Interviewer: The target is a CARD domain-containing protein from Acanthochromis polyacanthus: MSEWLLSARSQLIQGLSDVTVNQLLDRLFDQRVISGEEKDVIRAQTGADKARQLIDRVHRKGPDAVSVLKTALSEVDPFLFRNLNLTFSSGCSGGSGIWVLESILRQFDLHLALYK

The starting binder is a nanobody: QVQLQESGGGLVQAGGSLRLSCAASGNIFAELNAGWYRQAPGKEREFVAAILRGGRTDYADSVKGRFTISRDNAKNTVYLQMNSLKPEDTAVYYCASGPIIYWGQGTQVTVSS

This is the structural model for those sequences.
């Protein structure tokens, strides 16, 4: 299991504030990735569990949902988005961090499967 | 409603130093990511530096090694120490929260040759 996956997961969950998650939920709802009920359930939560619920639910909805989340994160919290890109990809210059977030989410799913 | 207030800008000779401050009216910087953008006349706003909730920092390539971002949670303030300033650093510097909900009014930094 790569050190990048463990480090990136921790940083993503640590970097997602409740405010950031709420903003992402609004974007996902507006783009019809999640229902109003799903949005309300996650909005009522706090802390790391809130961030995990957002990530897990989007991941289960598939790659199109992940793409919407990536775009939303880049707009809502570009500081976190940029940091995730720098942490994961050495030598990537001036580019988007979108592929870094996708890689983190995919590797995280592999990690969970291995530890079941 | 939270307001961000930048200070510490001014006119400085090339090679000089300035320290920018960004104070928040609410107790938010312990909870949120924060950072600096800048905008020179006729150019688009560009990323300068960020500090994340966990203390990790991030810098634009053009400022690495010269600028240092830090945070004082007790004072609810984010700082940008700017050393070895160049005329190319001339811009209005904006503090922002991450998520981008709160923006400051900006502080002018002018670096003369």
């Amino acid at each position: 299991m790569s050190e990048w996956l463990l480090s990136a997961r921790s940083q993503l969950i640590q970097g997602l504030s409740d405010v950031t998650v709420n903003q992402l939920l609004d974007r996902l709802f507006d783009q019809r990735v999640i229902s109003g009920e799903e949005k309300d359930v996650i909005r009522a939560q706090t802390g790391a569990d809130k961030a995990r619920q957002l990530i897990d639910r989007v991941h289960r909805k598939g790659p199109d949902a992940v793409s919407v989340l990536k775009t939303a994160l880049s707009e809502v919290d570009p500081f976190l988005f940029r940091n995730l890109n720098l942490t994961f990809s050495s030598g990537c210059s001036g580019g988007s961090g979108i592929w870094v977030l996708e890689s983190i989410l995919r590797q995280f799913d592999l990690h969970l499967a291995l530890y079941k | 409603q939270v307001q961000l207030q930048e200070s510490g800008g001014g006119l400085v000779q090339a090679g000089g130093s300035l320290r920018l401050s960004c104070a928040a009216s609410g107790n938010i910087f312990a909870e949120l990511n924060a950072g600096w953008y800048r905008q020179a006349p006729g150019k688009e706003r560009e990323f300068v530096a960020a500090i994340l909730r966990g203390g990790r920092t991030d810098y634009a390539d053009s400022v690495k090694g010269r600028f240092t971002i830090s945070r004082d949670n007790a004072k609810n303030t984010v700082y940008l120490q700017m050393n070895s300033l160049k005329p190319e650093d001339t811009a209005v510097y904006y503090c922002a929260s991450g998520p981008i909900i709160y923006w400051g009014q900006g502080t002018q930094v002018t670096v003369s040759s």

Numbering runs sequentially along each chain, not by an antibody scheme. How does it sit?

Designer: Its framework residues Tyr37 and Phe47, CDR2 residues Ala50 and Leu52, and CDR3 residues Ala96 and Ile100 surround the target's helical Phe79. Its Asn33 hydrogen-bonds to the target's Asp77 and Gly15 backbone. All structures and binding effects here are computed estimates, not measurements.

Interviewer: Take L32Q/R53A. In CDR1, Leu32 rests against the target's Val19. In CDR2, Arg53 hydrogen-bonds to the target's Gln14 backbone and lies along Gly15 and Ser17. True or false: this variant would outperform the start.

Designer: False, it is predicted to bind far worse, with no reliable placement. Alanine cannot supply arginine's side-chain hydrogen bond, which may matter, but either mutation could be responsible.

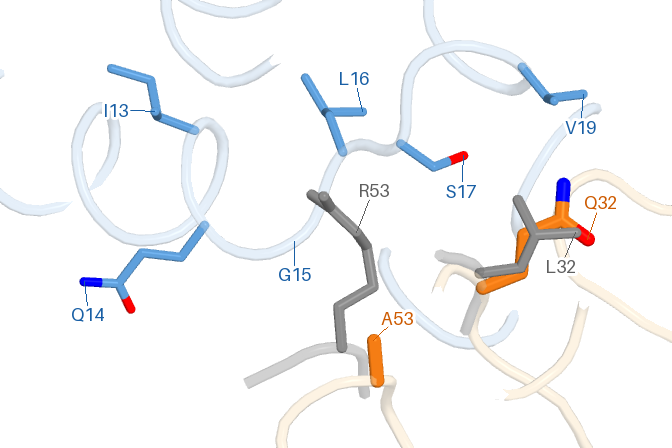
L32Q/R53A near the target's Gln14, Gly15, Ser17 and Val19, with old side chains gray, new ones orange and target residues blue. Dashes in these pictures mark polar contacts in a single prediction; the discussion ignores those that don't recur across predictions.

Interviewer: In D58E/G98I, CDR2's Asp58 grazes the target's Arg82, Asn83 and Leu86, and CDR3's Gly98 grazes its Thr20, Asp77 and Phe79. Would you expect a looser hold?

Designer: Yes, the predicted hold loosens and the pose becomes uncertain. Both replacements are larger, so crowding is possible.

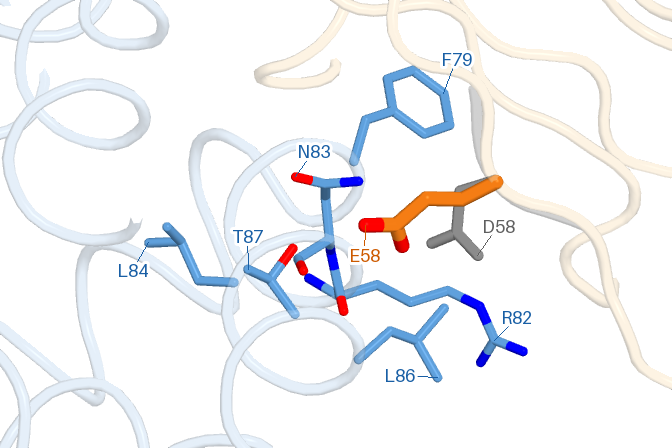
D58E beside the target's Arg82, Asn83 and Leu86.

Interviewer: L32D/D58G replaces that Leu32 on the target's Val19 and the lightly touching Asp58. Claim: it binds about as well as the start.

Designer: False; modelled binding is far worse, with no settled pose. Placing a charge beside valine or removing the carboxylate near the target's Arg82 could each be costly.

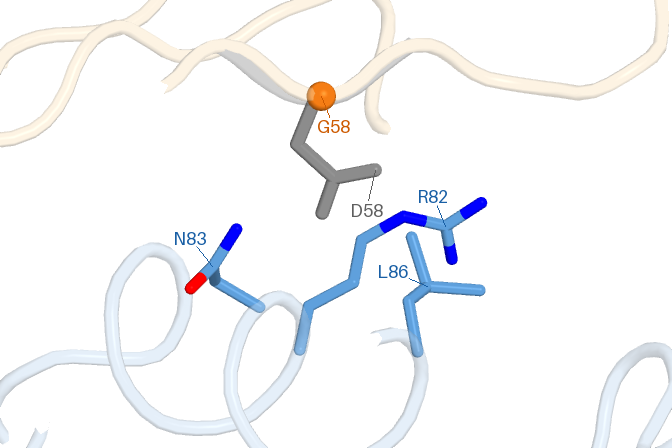
D58G near the target's Arg82, Asn83 and Leu86.

Interviewer: N33S/L52F changes CDR1's Asn33, bonded to the target's Gly15 and Asp77, and Leu52, which meets its Phe79, Leu80 and Asn83. Does it enhance binding?

Designer: Yes, in the prediction, so it becomes the working design. Ser33 keeps the Asp77 bond, loses the Gly15 bond and contacts Phe79. Phe52 keeps leucine's partners. The binder's Glu31 backbone gains a bond to the target's Ser17, while Leu32 and Pro99 let go of the target's Val19, and Pro99 of Thr20. A smaller polar residue and a broader ring may fit better around Phe79, though I cannot divide the credit.

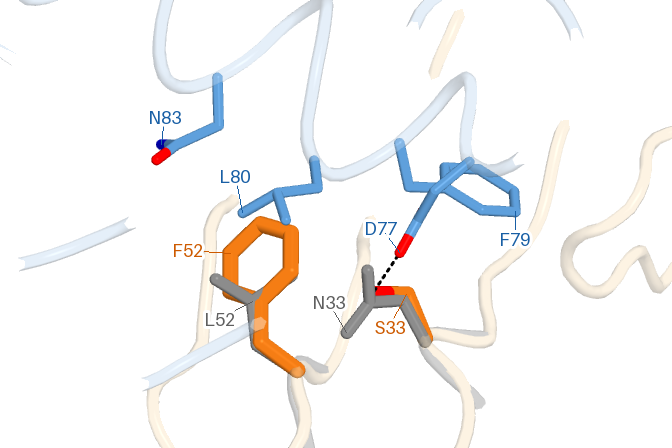
N33S/L52F with the target's Asp77, Phe79, Leu80 and Asn83.

Interviewer: S33H replaces that serine against the target's Asp77 and Phe79. Stronger or weaker than the working design?

Designer: Much weaker, as computed, and it finds no dependable pose. Histidine's ring is probably too bulky there.

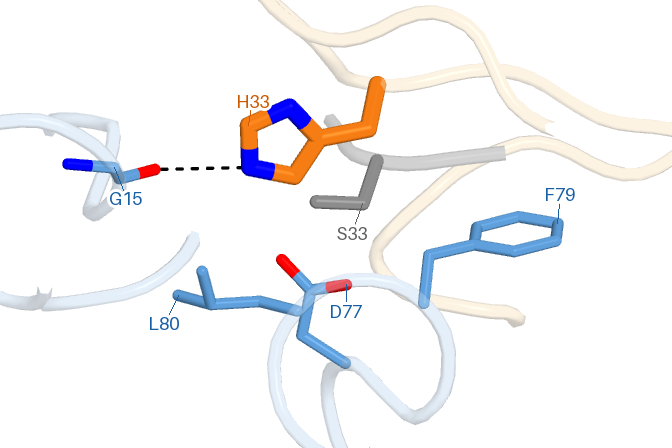
S33H amid the target's Gly15, Asp77, Phe79 and Leu80.

Interviewer: In L32N/I101Y, Leu32 now only brushes the target's Ser17 and Thr20, and CDR3's Ile101 has no consistent partner. Does this weaken binding?

Designer: No, predicted binding strengthens, and both mutations carry forward. Asn32 skims the target's Thr20, and Tyr101 its His111 and Tyr115. Such faint contacts don't explain the gain.

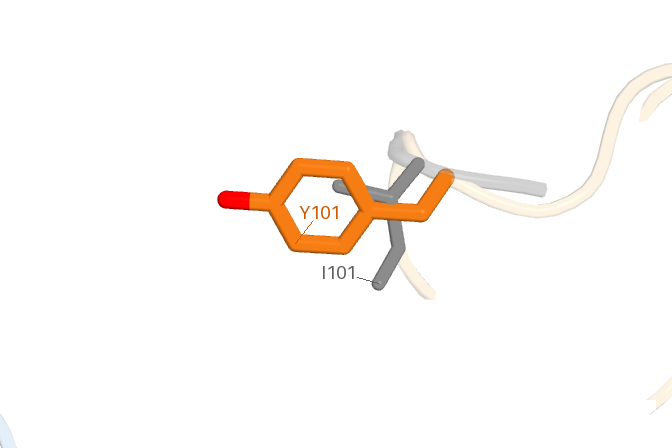
I101Y, with no target residue close enough to draw.

Interviewer: In R56T/G98Y, CDR2's Arg56 now hydrogen-bonds to the target's Gln11 and Asn83, and Gly98 lightly touches its Val76, Asp77 and Pro78. True or false: this outperforms the working design.

Designer: False, it is expected to fall far short, with no trustworthy pose. Threonine lacks arginine's reach, and tyrosine may not fit where glycine sits.

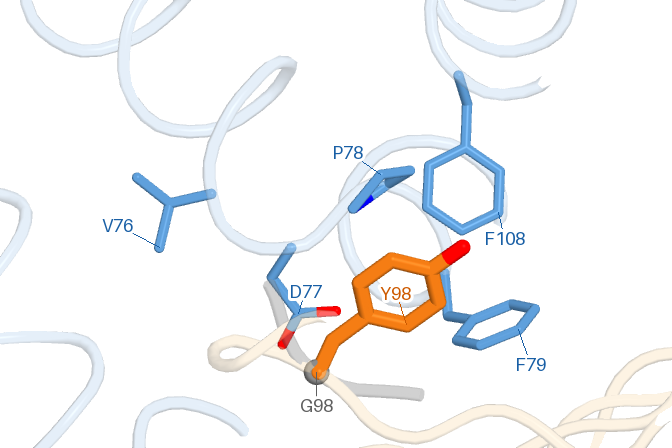
G98Y near the target's Val76, Asp77, Pro78 and Phe79.

Interviewer: R56S/I100P changes the same hydrogen-bonding arginine and Ile100, which leans on the target's Pro78. Would the hold loosen?

Designer: Yes, sharply in the model, leaving the placement unresolved. Serine probably cannot span arginine's bonds, and proline may distort CDR3.

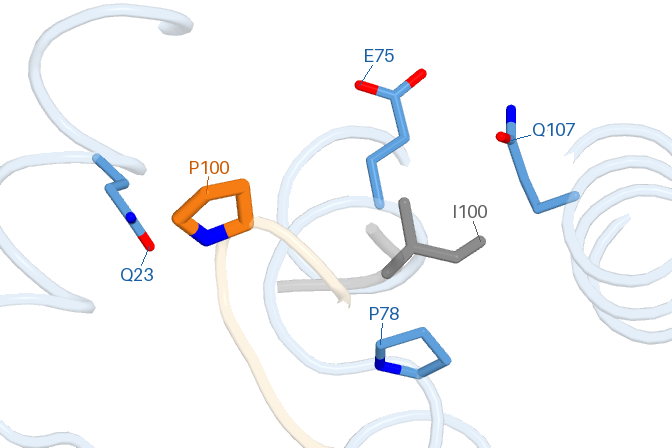
I100P near the target's Gln23, Glu75 and Pro78.

Interviewer: G98I/I100T alters the glycine skirting the target's Val76 to Pro78 and the isoleucine on that Pro78. Claim: it about equals the working design.

Designer: False; predicted binding is far worse, without a clear pose. Every variant enlarging Gly98 so far loses, suggesting little room, but each has a second mutation. Here threonine also trims nonpolar surface.

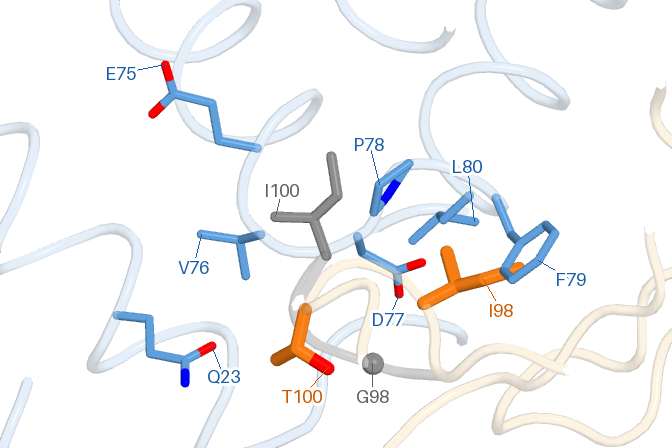
G98I/I100T along the target's Val76, Asp77, Pro78 and Phe79.

Interviewer: S33K returns to the serine touching the target's Asp77 and Phe79. Does it enhance binding?

Designer: No, computed binding drops steeply and no pose is convincing. Lysine could in principle pair with aspartate, but alongside histidine's result, this suggests size matters more here.

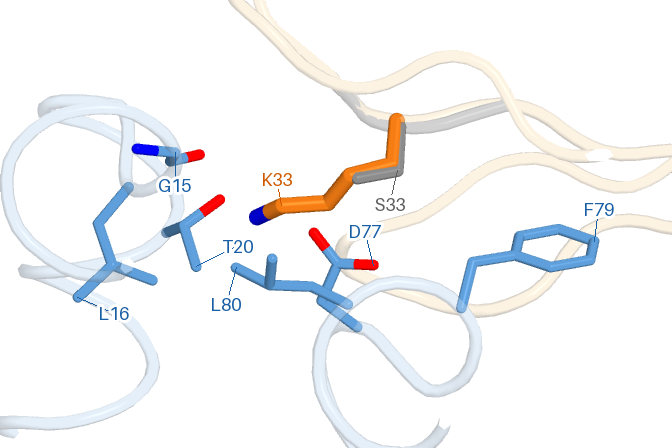
S33K among the target's Gly15, Asp77, Phe79 and Leu80.

Interviewer: For D58H, Asp58 now forms a salt bridge with the target's Arg82 and a hydrogen bond to its Asn83. Stronger or weaker?

Designer: Far weaker by prediction, with an uncertain placement. Histidine removes the negative charge and adds bulk; either could hurt.

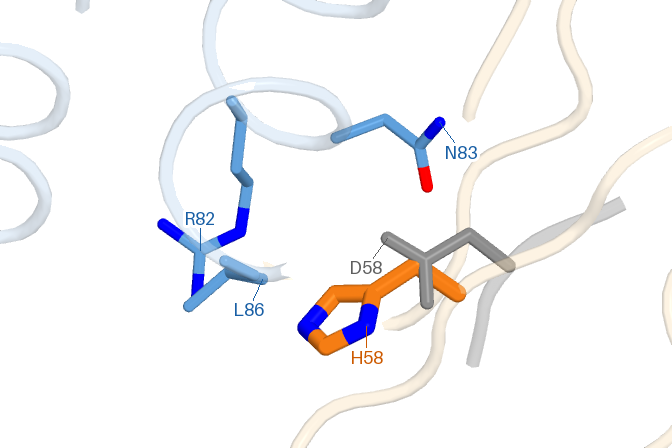
D58H facing the target's Arg82, Asn83 and Leu86.

Interviewer: Does D58N, at that same aspartate bound to the target's Arg82 and Asn83, weaken binding?

Designer: Yes, greatly in the model, again without a reliable pose. Asparagine is nearly the same size and can hydrogen-bond, so charge likely matters. The earlier glutamate kept the charge and lost too, though alongside G98I, so length might also count.

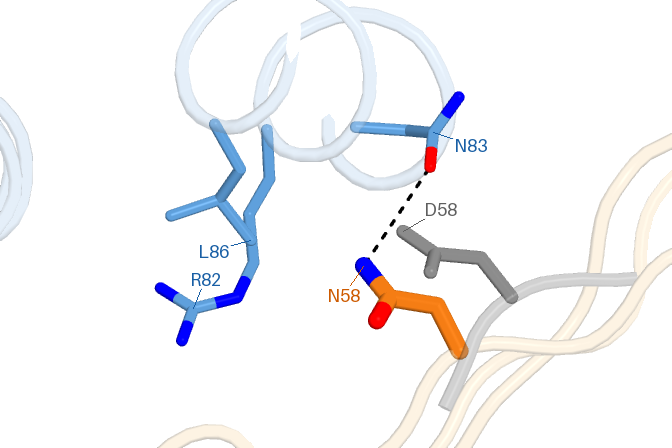
D58N beside the target's Arg82, Asn83 and Leu86.

Interviewer: In A34Y/R53Y, CDR1's Ala34 just reaches the target's Phe79, and Arg53 still holds its Gln14, Gly15 and Ser17. True or false: this beats the working design.

Designer: False, it is predicted to do far worse, and no pose settles. Tyr34 may crowd Phe79, or Tyr53 may miss arginine's hydrogen bond.

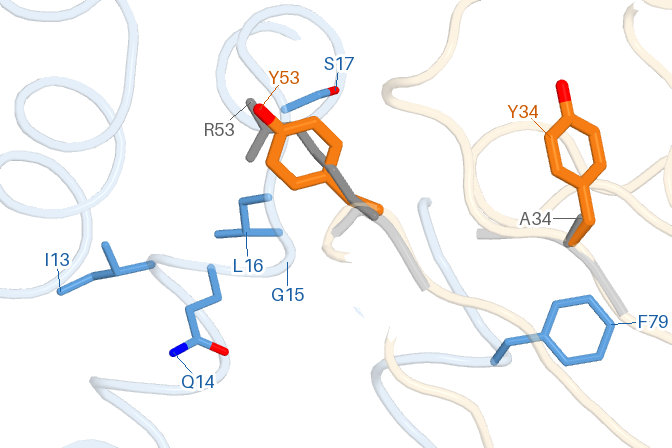
A34Y/R53Y with the target's Gln14, Gly15, Ser17 and Phe79.

Interviewer: F52I/D58M replaces the ring on the target's Phe79, Leu80 and Asn83, and the aspartate paired with its Arg82. Would the hold loosen?

Designer: Yes, the modelled hold is much looser and the pose doubtful. Losing the salt bridge could suffice, so this says little about isoleucine.

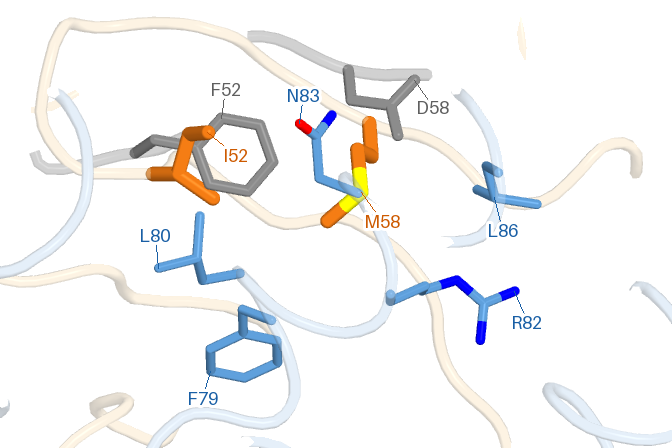
F52I/D58M near the target's Phe79, Leu80, Arg82 and Asn83.

Interviewer: A34S changes the alanine at the edge of the target's Phe79. Claim: it about equals the working design.

Designer: False; predicted binding is better, and it becomes the working design. Ser34 still only grazes Phe79. The binder's Asp58 gains packing against the target's Asn83, while Glu31 loses its bond to the target's Ser17. A subtle repositioning is possible, but the contacts give no clear reason.

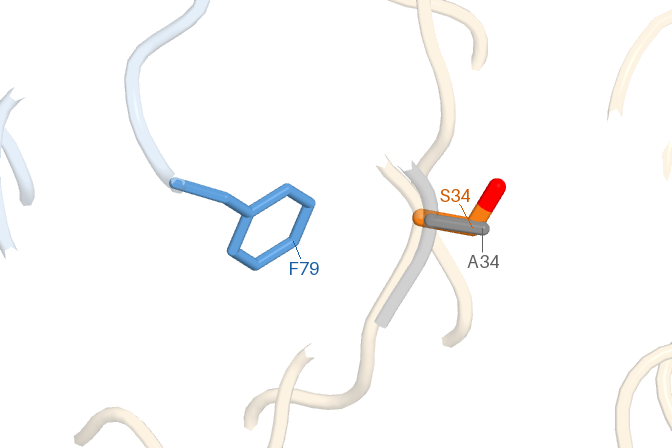
A34S beside the target's Phe79.

Interviewer: For Y101Q, Tyr101 now lies against the target's Pro78 and Gln107. Does this mutation enhance binding?

Designer: No, it reduces predicted binding. Gln101 keeps Pro78 but loses Gln107, although the binder's Pro99 gains packing on the target's Gln23. Tyrosine's broad ring probably covers both partners better.

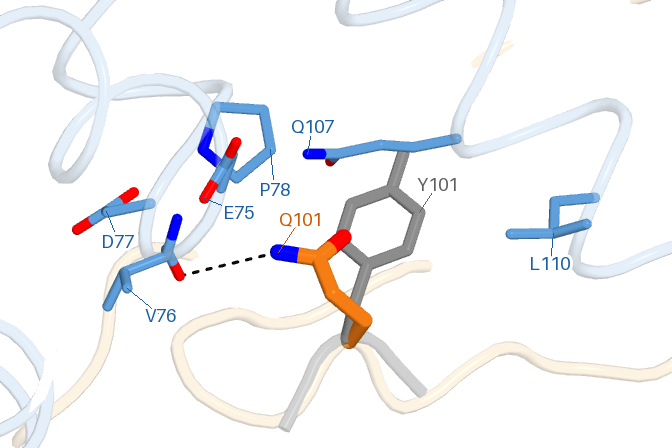
Y101Q near the target's Pro78 and Gln107.

Interviewer: Which design comes out best?

Designer: L32N/N33S/A34S/L52F/I101Y, predicted to bind far better than the start, with moderate confidence in its interface: QVQLQESGGGLVQAGGSLRLSCAASGNIFAENSSGWYRQAPGKEREFVAAIFRGGRTDYADSVKGRFTISRDNAKNTVYLQMNSLKPEDTAVYYCASGPIYYWGQGTQVTVSS

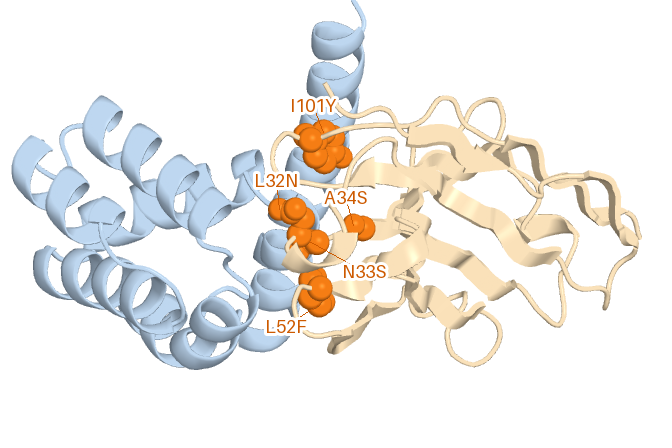
The final complex, with the target pale blue, the binder pale orange and mutated side chains as orange spheres.

Interviewer: What does this target want from a binder?

Designer: The predictions favor enclosing its Phe79 with the binder's aromatic Tyr37, Phe47 and Phe52 and small Ser33, Ala50 and Ala96, with serine nearby at 34. They favor Ser33 bonding to the target's Asp77, negatively charged Asp58 against its Arg82 and Asn83, and Tyr101 across its Pro78 and Gln107. The framework's Arg45 and Trp103 add packing on the target's Phe108, Gln107 and His111.

They disfavor bulk at binder position 33, losing the charge at 58, and glutamine at 101. On weaker evidence from paired mutations, they favor keeping the long, hydrogen-bonding Arg53 and Arg56, tiny Gly98 and nonpolar Ile100, and avoiding a large ring at 34.